# Antibody Fv variants against ThiS

Target, thiamine biosynthesis protein ThiS from Candidatus Hadarchaeia: MADIKVTVKQAGKKNKREIRLDPHTTIADLLRKLGYSRETVVVRRNEKIVAEEERISDGDLIEILTIVTGG

Starting Fv: VH: EVQLVQSGAEVKKPGSSVKVSCKASGGTDRDYLISWVRQAPGQGLEWMGVILPIRGMPNYAQKFQGRVTITADESTSTAYMELSSLRSEDTAVYYCARIDLKYESLHAEYWGQGTLVTVSS VL: NFMLTQPHSVSESPGKTVTISCTRSSGSIDDTWVQWYQQRPGSAPTTVIYEDSKRPSGVPDRFSGSIDSSSNSASLTISGLKTEDEADYYCQSNDDNVIILVFGGGTKLTVL

Predicted complex (target, then binder):
């Protein structure tokens, strides 16, 4: 199957980038690929907050917000 | 429609602590931040810190690190800000503000009415 | 690690148009979204512009926001000025760590 293309950005910022992913990629897989800690982020897919188990589709907009702790 | 109601004004002595509460009503979404902002008399707005209530995860402005503690009680929809080792320059109106994570901007959509804290001997 | 600089005060007559500037000292104004808050004396701030140029429900369309990338600044424009618009206005953007709010110094608008 062909790779899917998604748009990824950091929430609160305007810059975006396209990323090619395996068609079976979940939010958790994407976070791991990008080097995010799953415990420290909130993810929106197409303007909806989603769980990390959710599948990503071709053309999705993925926004990641890092919640930074003092520790 | 969200409303934020804060605890009443307080008069404190130097070296003591204050704890301000911020109770939310009217909202059903749990994916929001509560930010704390203060305003000294005749001065501008100063960010103090923030909490993600659903995770209990705070973040603090470096200026207040070590003196501020921000907590939340999700069961009562209430956030708290405690500032210790009070000094006269901590005299200010303290605001809580709600930031809904559904927006692209991280902006203070709703504000509490403010809590005046006066620090005097 | 940047400042947002606003004029200390501006004034204009009822019915006229005023523009309040907000200049970012380092990094790009285009990195994050700009908000504008109105604060009347003795009251909490309220949002008049978010996401650079959007108005919350209930904010009249005579309030508009814009970005000028070349001057690294944002602007709040209020047309058809009314005496009730007399207030302090704050711009706000976000640090590189976006949960950190950065406020401008505030502008006192006087409506003569």
């Amino acid at each position: 199957m062909a790779d899917i293309k998604v748009t990824v950005k950091q929430a609160g910022k305007k810059n975006k980038r396209e990323i090619r992913l395996d068609p079976h990629t979940t939010i958790a897989d994407l976070l791991r690929k990008l080097g995010y800690s799953r415990e420290t982020v909130v993810v929106r897919r197409n303007e909806k907050i989603v769980a990390e188990e959710e599948r990503i589709s071709d053309g999705d907009l993925i926004e990641i917000l890092t919640i930074v702790t003092g520790g | 429609e969200v409303q934020l109601v804060q605890s009443g004004a307080e008069v404190k002595k130097p070296g003591s602590s204050v704890k301000v509460s911020c109770k939310a009503s009217g909202g059903t979404d749990r994916d929001y931040l509560i930010s704390w902002v203060r305003q000294a008399p005749g001065q501008g707005l100063e960010w103090m810190g923030v909490i993600l209530p659903i995770r209990g995860m705070p973040n603090y402005a470096q200026k207040f690190q070590g003196r501020v503690t921000i907590t939340a009680d999700e069961s009562t929809s209430t956030a708290y800000m405690e500032l210790s080792s009070l000094r006269s320059e901590d005299t200010a109106v303290y605001y809580c503000a709600r930031i809904d994570l559904k927006y692209e901007s991280l902006h203070a959509e709703y504000w509490g009415q403010g809590t005046l804290v006066t620090v005097s001997s | 690690n940047f400042m947002l600089t606003q004029p200390h005060s501006v004034s204009e007559s009822p019915g006229k148009t005023v523009t309040i500037s907000c200049t970012r000292s380092s990094g790009s104004i285009d990195d994050t979204w700009v908000q504008w808050y109105q604060q009347r004396p003795g009251s909490a701030p309220t949002t008049v512009i978010y996401e650079d140029s959007k108005r919350p429900s209930g904010v009249p369309d005579r309030f508009s926001g814009s970005i000028d990338s070349s001057s690294n600044s944002a602007s709040l424009t209020i047309s058809g000025l009314k005496t009730e618009d007399e207030a302090d206005y704050y711009c706000q953007s976000n640090d590189d760590n976006v949960i950190i709010l950065v406020f401008g110094g505030g502008t006192k608008l006087t409506v003569l």

Binder residues are marked HC (heavy chain) or LC (light chain) and numbered sequentially along each chain; unmarked residues are the target's. The site combined a lysine-rich stretch from Lys9 to Lys14, a hydrophobic surface of Val42, Ile49, Leu65 and Ile67, and the charged Arg44. All structures and outcomes here were computed, and none was measured. Each variant was made from and compared with the reference, the best design up to that point.

## Tyrosine in place of HC Leu106

HC Leu106, in CDR-H3, only grazed Gly12 and Leu65. With tyrosine there, the variant was predicted to rank above the starting design and became the reference. The ring lay against Ala11, Gly12 and Leu65, and the hydroxyl hydrogen-bonded to the Ala11 backbone. This fuller fit, with new heavy-chain contacts at Ile49 and Val50, may have outweighed light-chain contacts lost at Lys13.

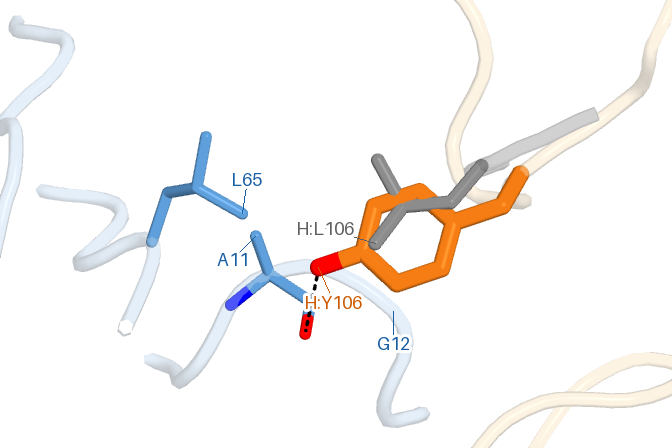
Tyrosine (orange) in place of HC Leu106 (gray), with target residues Ala11, Gly12 and Leu65 (blue). Throughout, dashed lines are the polar contacts of just the one model drawn; the text goes by what most predictions agree on, which may be fewer bonds.

## Isoleucine in place of LC Val98

LC Val98, in CDR-L3, rested on Thr66 and Ile67. The modelled consequence of isoleucine was a loss for complex formation. It sat against Ala11, Gly12 and Lys13 instead, and the recently gained contacts at Ile49 and Val50 disappeared, suggesting a less favorable pose.

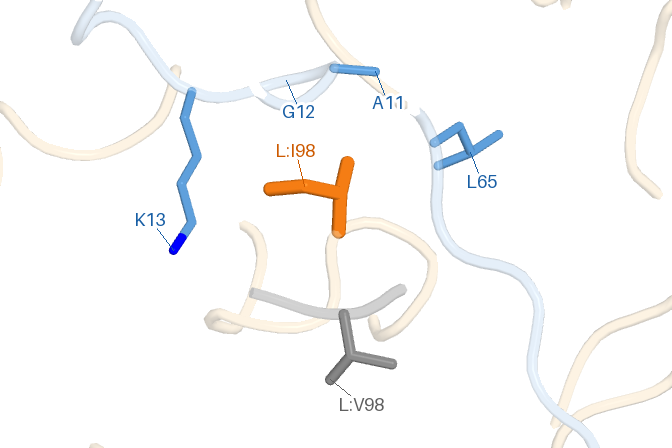
Isoleucine in place of LC Val98 near Ala11, Gly12, Lys13 and Leu65, with the old binder laid onto the new pose.

## Glutamate in place of HC Asp31

HC Asp31, in CDR-H1, touched Ile49 and hydrogen-bonded to its backbone. Glutamate left the predicted interaction about as strong, and the reference stayed. The longer side chain kept those contacts, reached Lys48 and formed a salt bridge with Arg44. Losses elsewhere, including hydrogen bonds to Ala11 and Val50, may have offset this.

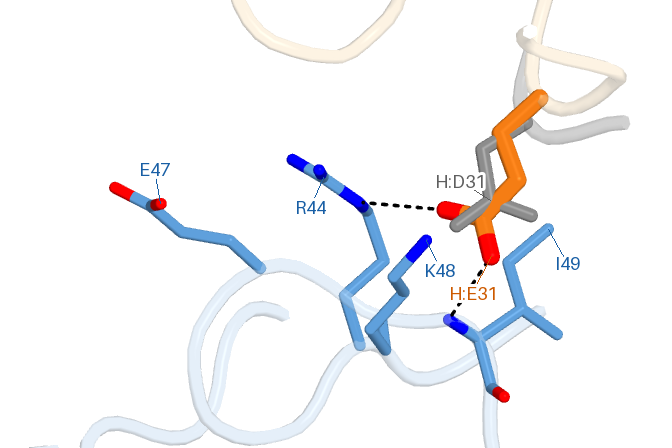
Glutamate in place of HC Asp31, with Arg44, Glu47, Lys48 and Ile49.

## Proline in place of LC Asp96

LC Asp96, in CDR-L3, had only marginal contact with Gln10 and Lys13. The proline variant was a stronger predicted hit and became the reference. Proline lay against Lys13, although LC Asp30 lost a backbone hydrogen bond to Lys14. Because proline restricts backbone motion, it may have steadied the loop while offering a nonpolar surface to the lysine.

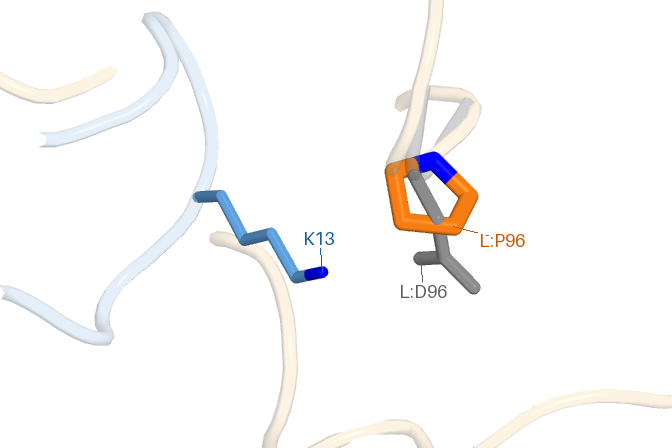
Proline in place of LC Asp96, with Lys13.

## Aspartate in place of LC Trp33

LC Trp33, a framework residue, covered Gly12 and Lys14. With aspartate, the variant was expected to rank below the reference. Contact with Lys14 remained, without a salt bridge, but contact with Gly12 was lost, as were hydrogen bonds elsewhere to Val50 and Lys14. A negative charge apparently could not replace the broad ring.

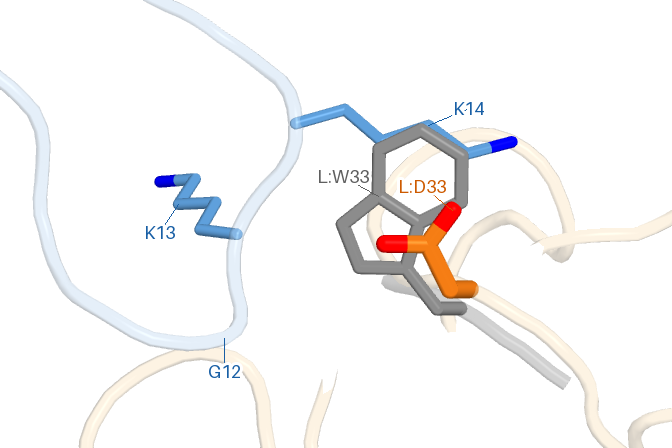
Aspartate in place of LC Trp33, with Gly12, Lys13 and Lys14.

## Isoleucine in place of LC Val98, on a different background

In the reference carrying LC Pro96, LC Val98 touched Thr66 and Thr69. Here isoleucine made essentially no difference to computed complex formation and was not kept. It retained both contacts and added Ile67. The extra methyl group seemed to be accommodated this time, though without benefit.

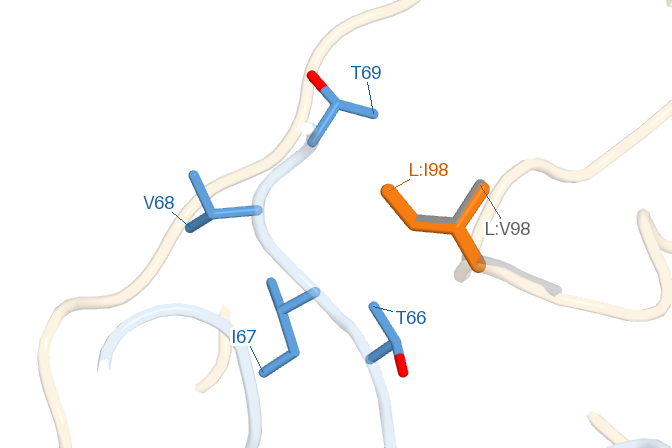
Isoleucine in place of LC Val98, with Thr66, Ile67, Val68 and Thr69.

## Glutamate in place of HC Asp31 and leucine in place of HC Tyr106

HC Asp31 by now had a salt bridge to Arg44 besides its Ile49 contacts, while HC Tyr106 engaged Ala11, Gly12 and Leu65. Glutamate and leucine together reinforced the predicted interaction, and both passed into the reference. Glutamate kept the aspartate's contacts and added Lys48; leucine touched only Gly12. Elsewhere, LC Asn94 gained contact with Gly12 and LC Asn97 a backbone hydrogen bond to Gln10.

Neither mutation could be credited alone. Glutamate had earlier been neutral and tyrosine preferred to leucine, so their effects probably depended on each other or on LC Pro96.

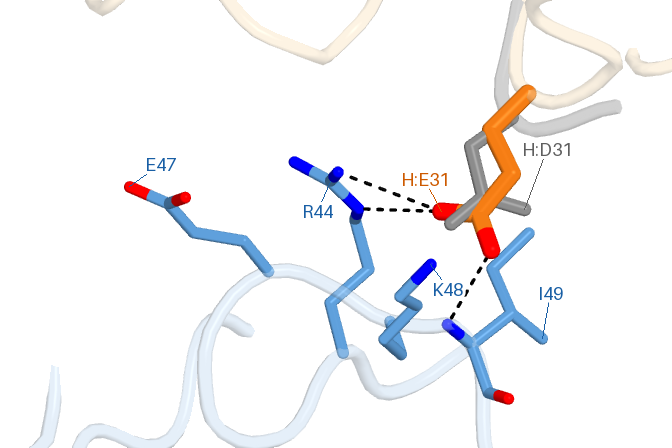
Glutamate in place of HC Asp31 in the double variant, with Arg44, Glu47, Lys48 and Ile49.

## Lysine in place of HC Arg30

HC Arg30, in CDR-H1, had no lasting target contact. The lysine variant was a comparable hit in the prediction and was not kept. Lysine made no lasting contact either, consistent with a charge-preserving swap outside the interface.

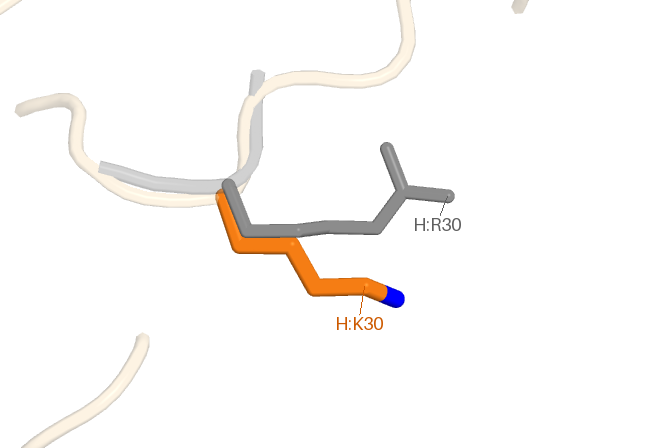
Lysine in place of HC Arg30, with no target residue close enough to draw.

## Glutamine in place of HC Gly56

HC Gly56, in CDR-H2, did not engage the target steadily. With glutamine, the variant was predicted to rank alongside the reference, which stayed. The added side chain found no partner, which probably explained the indifference.

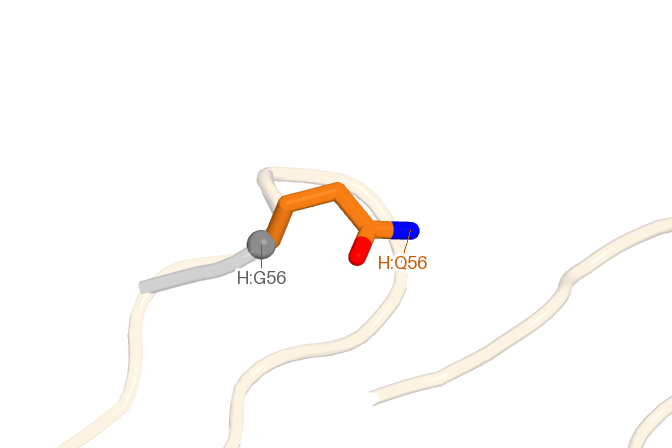
Glutamine in place of HC Gly56, with no target residue near enough to show.

## Tyrosine in place of LC Asp30

LC Asp30, in CDR-L1, just brushed Lys14. Tyrosine made no appreciable difference to modelled complex formation and was set aside. It too only skimmed Lys14, suggesting a peripheral position, although LC Thr32 gained a backbone hydrogen bond to that lysine.

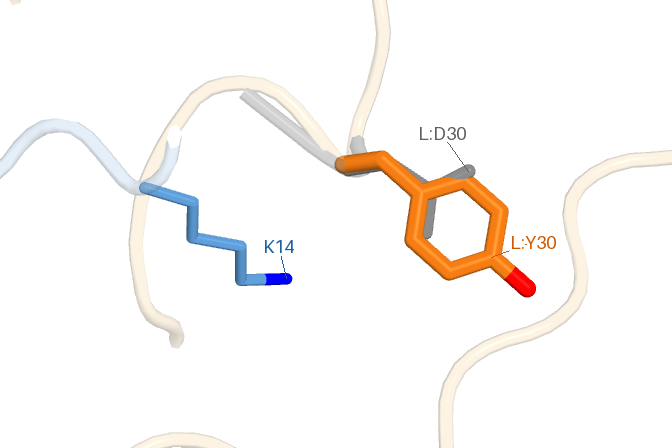
Tyrosine in place of LC Asp30, with Lys14.

## Phenylalanine in place of LC Trp33 and valine in place of LC Ile99

LC Trp33 lay over Gly12 and Lys14, while LC Ile99, in CDR-L3, touched Leu65 and Ile67 and shared a backbone hydrogen bond with Thr66. Phenylalanine and valine left the predicted interaction undisturbed, and the reference stayed. Phenylalanine kept both of the tryptophan's contacts, while valine held Leu65 and Thr66 but lost Ile67. Smaller side chains of the same character seemed to preserve enough of the fit.

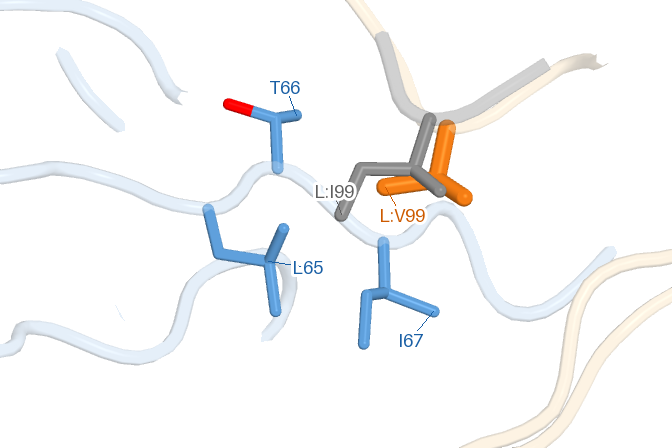
Valine in place of LC Ile99, with Leu65, Thr66 and Ile67.

## Serine in place of HC Asp100

HC Asp100, in CDR-H3, lacked any stable target contact. The serine variant was computed to be a comparable hit and was not carried forward. Serine also stayed unengaged, so the lost charge probably mattered little.

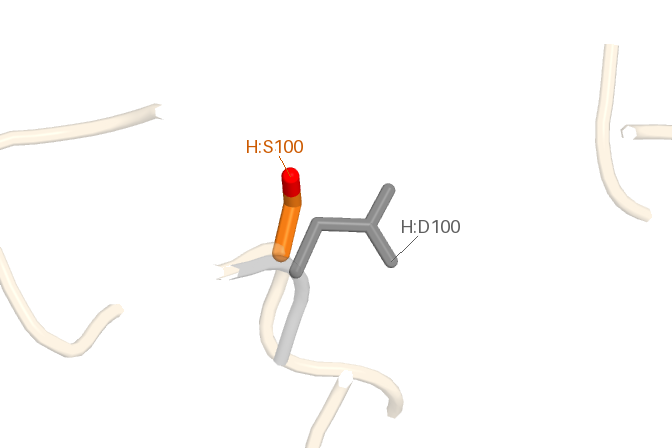
Serine in place of HC Asp100, with no target residue close enough to draw.

## Valine in place of HC Asn59 and glutamine in place of LC Asn97

HC Asn59, in CDR-H2, touched Val68, and LC Asn97, in CDR-L3, made backbone hydrogen bonds to Gln10 and Thr66. With valine and glutamine, the variant was predicted to rank below the reference. Valine met Ile67 instead, glutamine kept only the Thr66 bond, and LC Asn94 lost its hydrogen bond to Gly12. A loosened CDR-L3 network was a plausible cause, but the mutations were not tested separately.

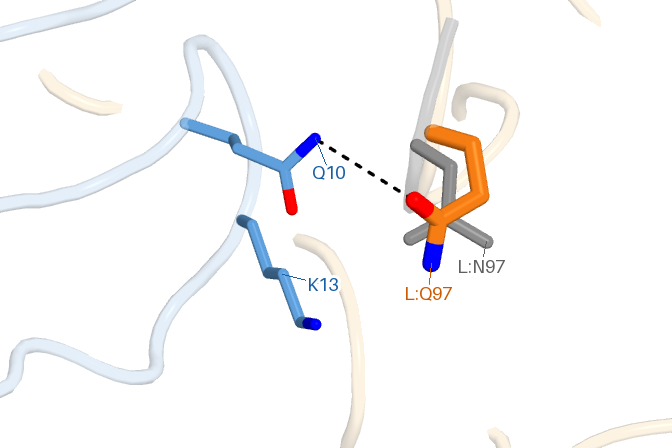
Glutamine in place of LC Asn97, with Gln10 and Lys13.

## Methionine in place of HC Glu31

HC Glu31 paired with Arg44, touched Lys48 and Ile49, and hydrogen-bonded to the Ile49 backbone. Methionine severely undermined the predicted interaction. It lay against Arg44 and Ile49 with neither salt bridge nor hydrogen bond, while HC Leu52 lost contact with Ile49 and HC Leu101 its packing against Arg44. The carboxylate, shared by aspartate and glutamate, was probably what this position needed.

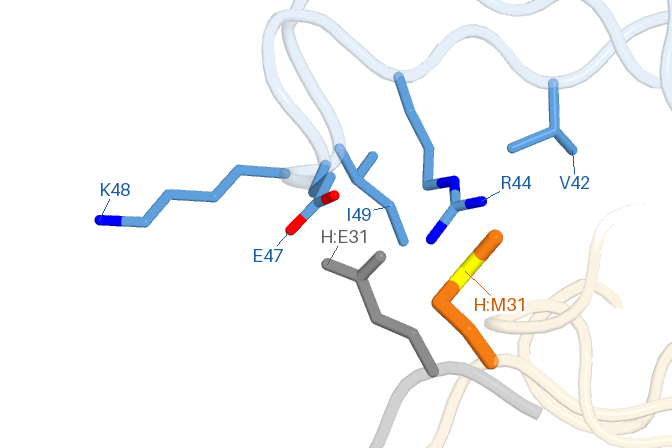
Methionine in place of HC Glu31, with Val42, Arg44, Lys48 and Ile49.

## Leucine in place of LC Asp30

LC Asp30 still made only glancing contact with Lys14. The leucine variant was a comparable predicted hit, and the reference stayed. Leucine engaged Lys14 no more than aspartate or tyrosine had, again suggesting that side-chain chemistry counted for little here.

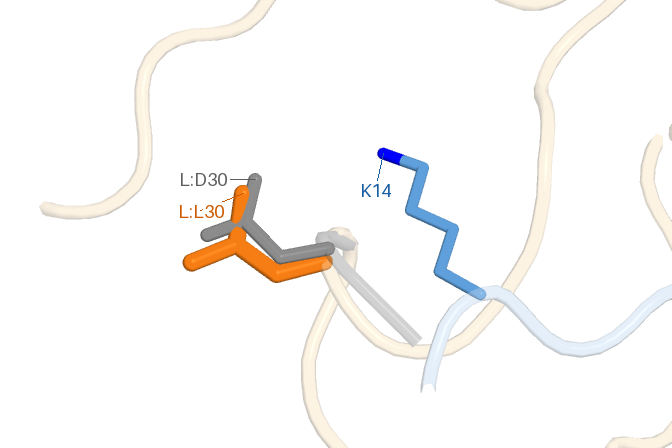
Leucine in place of LC Asp30, with Lys14.

## Leucine in place of LC Trp33

LC Trp33 spanned Gly12 and Lys14. The computed consequence of leucine was a large loss for complex formation. Like aspartate, it kept Lys14 but missed Gly12, whereas phenylalanine had reached both. Hydrophobicity alone thus seemed insufficient: a flat ring probably fitted better against the backbone that glycine leaves exposed. The contacts did not explain why this loss was so large.

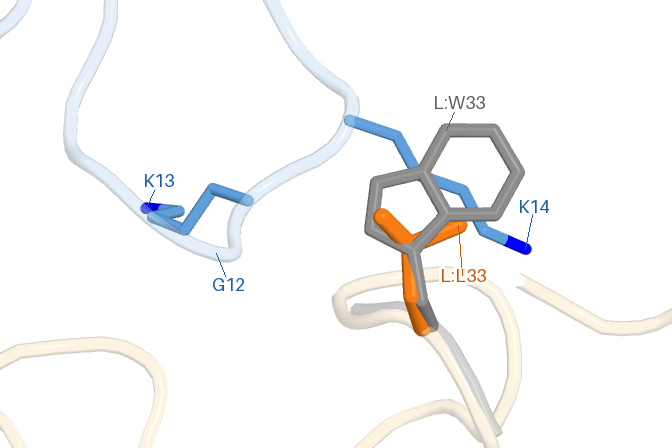
Leucine in place of LC Trp33, with Gly12, Lys13 and Lys14.

## The Fv with HC Glu31 and LC Pro96

The best design overall carried glutamate in place of HC Asp31 and proline in place of LC Asp96, with HC Leu106 restored. It was predicted to rank far above the start, with a confidently modelled interface.

Its sequence: VH: EVQLVQSGAEVKKPGSSVKVSCKASGGTDREYLISWVRQAPGQGLEWMGVILPIRGMPNYAQKFQGRVTITADESTSTAYMELSSLRSEDTAVYYCARIDLKYESLHAEYWGQGTLVTVSS VL: NFMLTQPHSVSESPGKTVTISCTRSSGSIDDTWVQWYQQRPGSAPTTVIYEDSKRPSGVPDRFSGSIDSSSNSASLTISGLKTEDEADYYCQSNDPNVIILVFGGGTKLTVL

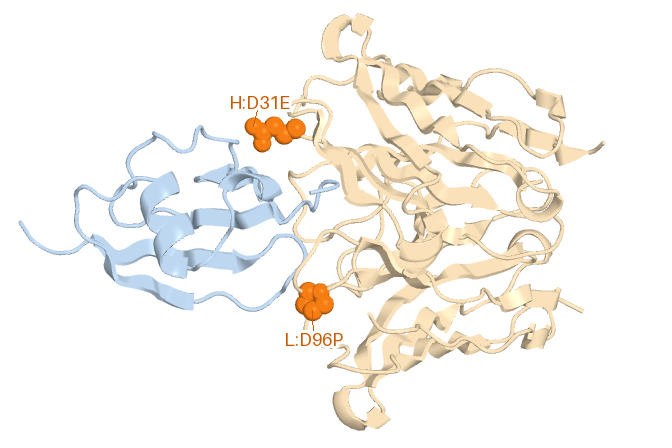
The whole complex, with the target pale blue, the binder pale orange, and HC Glu31 and LC Pro96 as orange spheres.

The predictions favored an acidic side chain at HC 31, facing Arg44 and the Ile49 backbone, an aromatic ring at LC 33 over Gly12 and Lys14, and proline at LC 96 against Lys13. The choice between leucine and tyrosine at HC 106 appeared to depend on context.

Around these, HC Leu52, HC Met57, HC Leu101 and LC Ile99 covered the hydrophobic surface, while HC Glu104 and LC Asp52 formed salt bridges with Lys9 and Lys14, respectively. Of this group, only LC Ile99 was varied.

The predictions disfavored methionine at HC 31, aspartate or leucine at LC 33, and the combination of HC Val59 with LC Gln97. Isoleucine at LC 98 was neutral at best, and the mutations at HC 30, HC 56, HC 100 and LC 30 offered no predicted gain.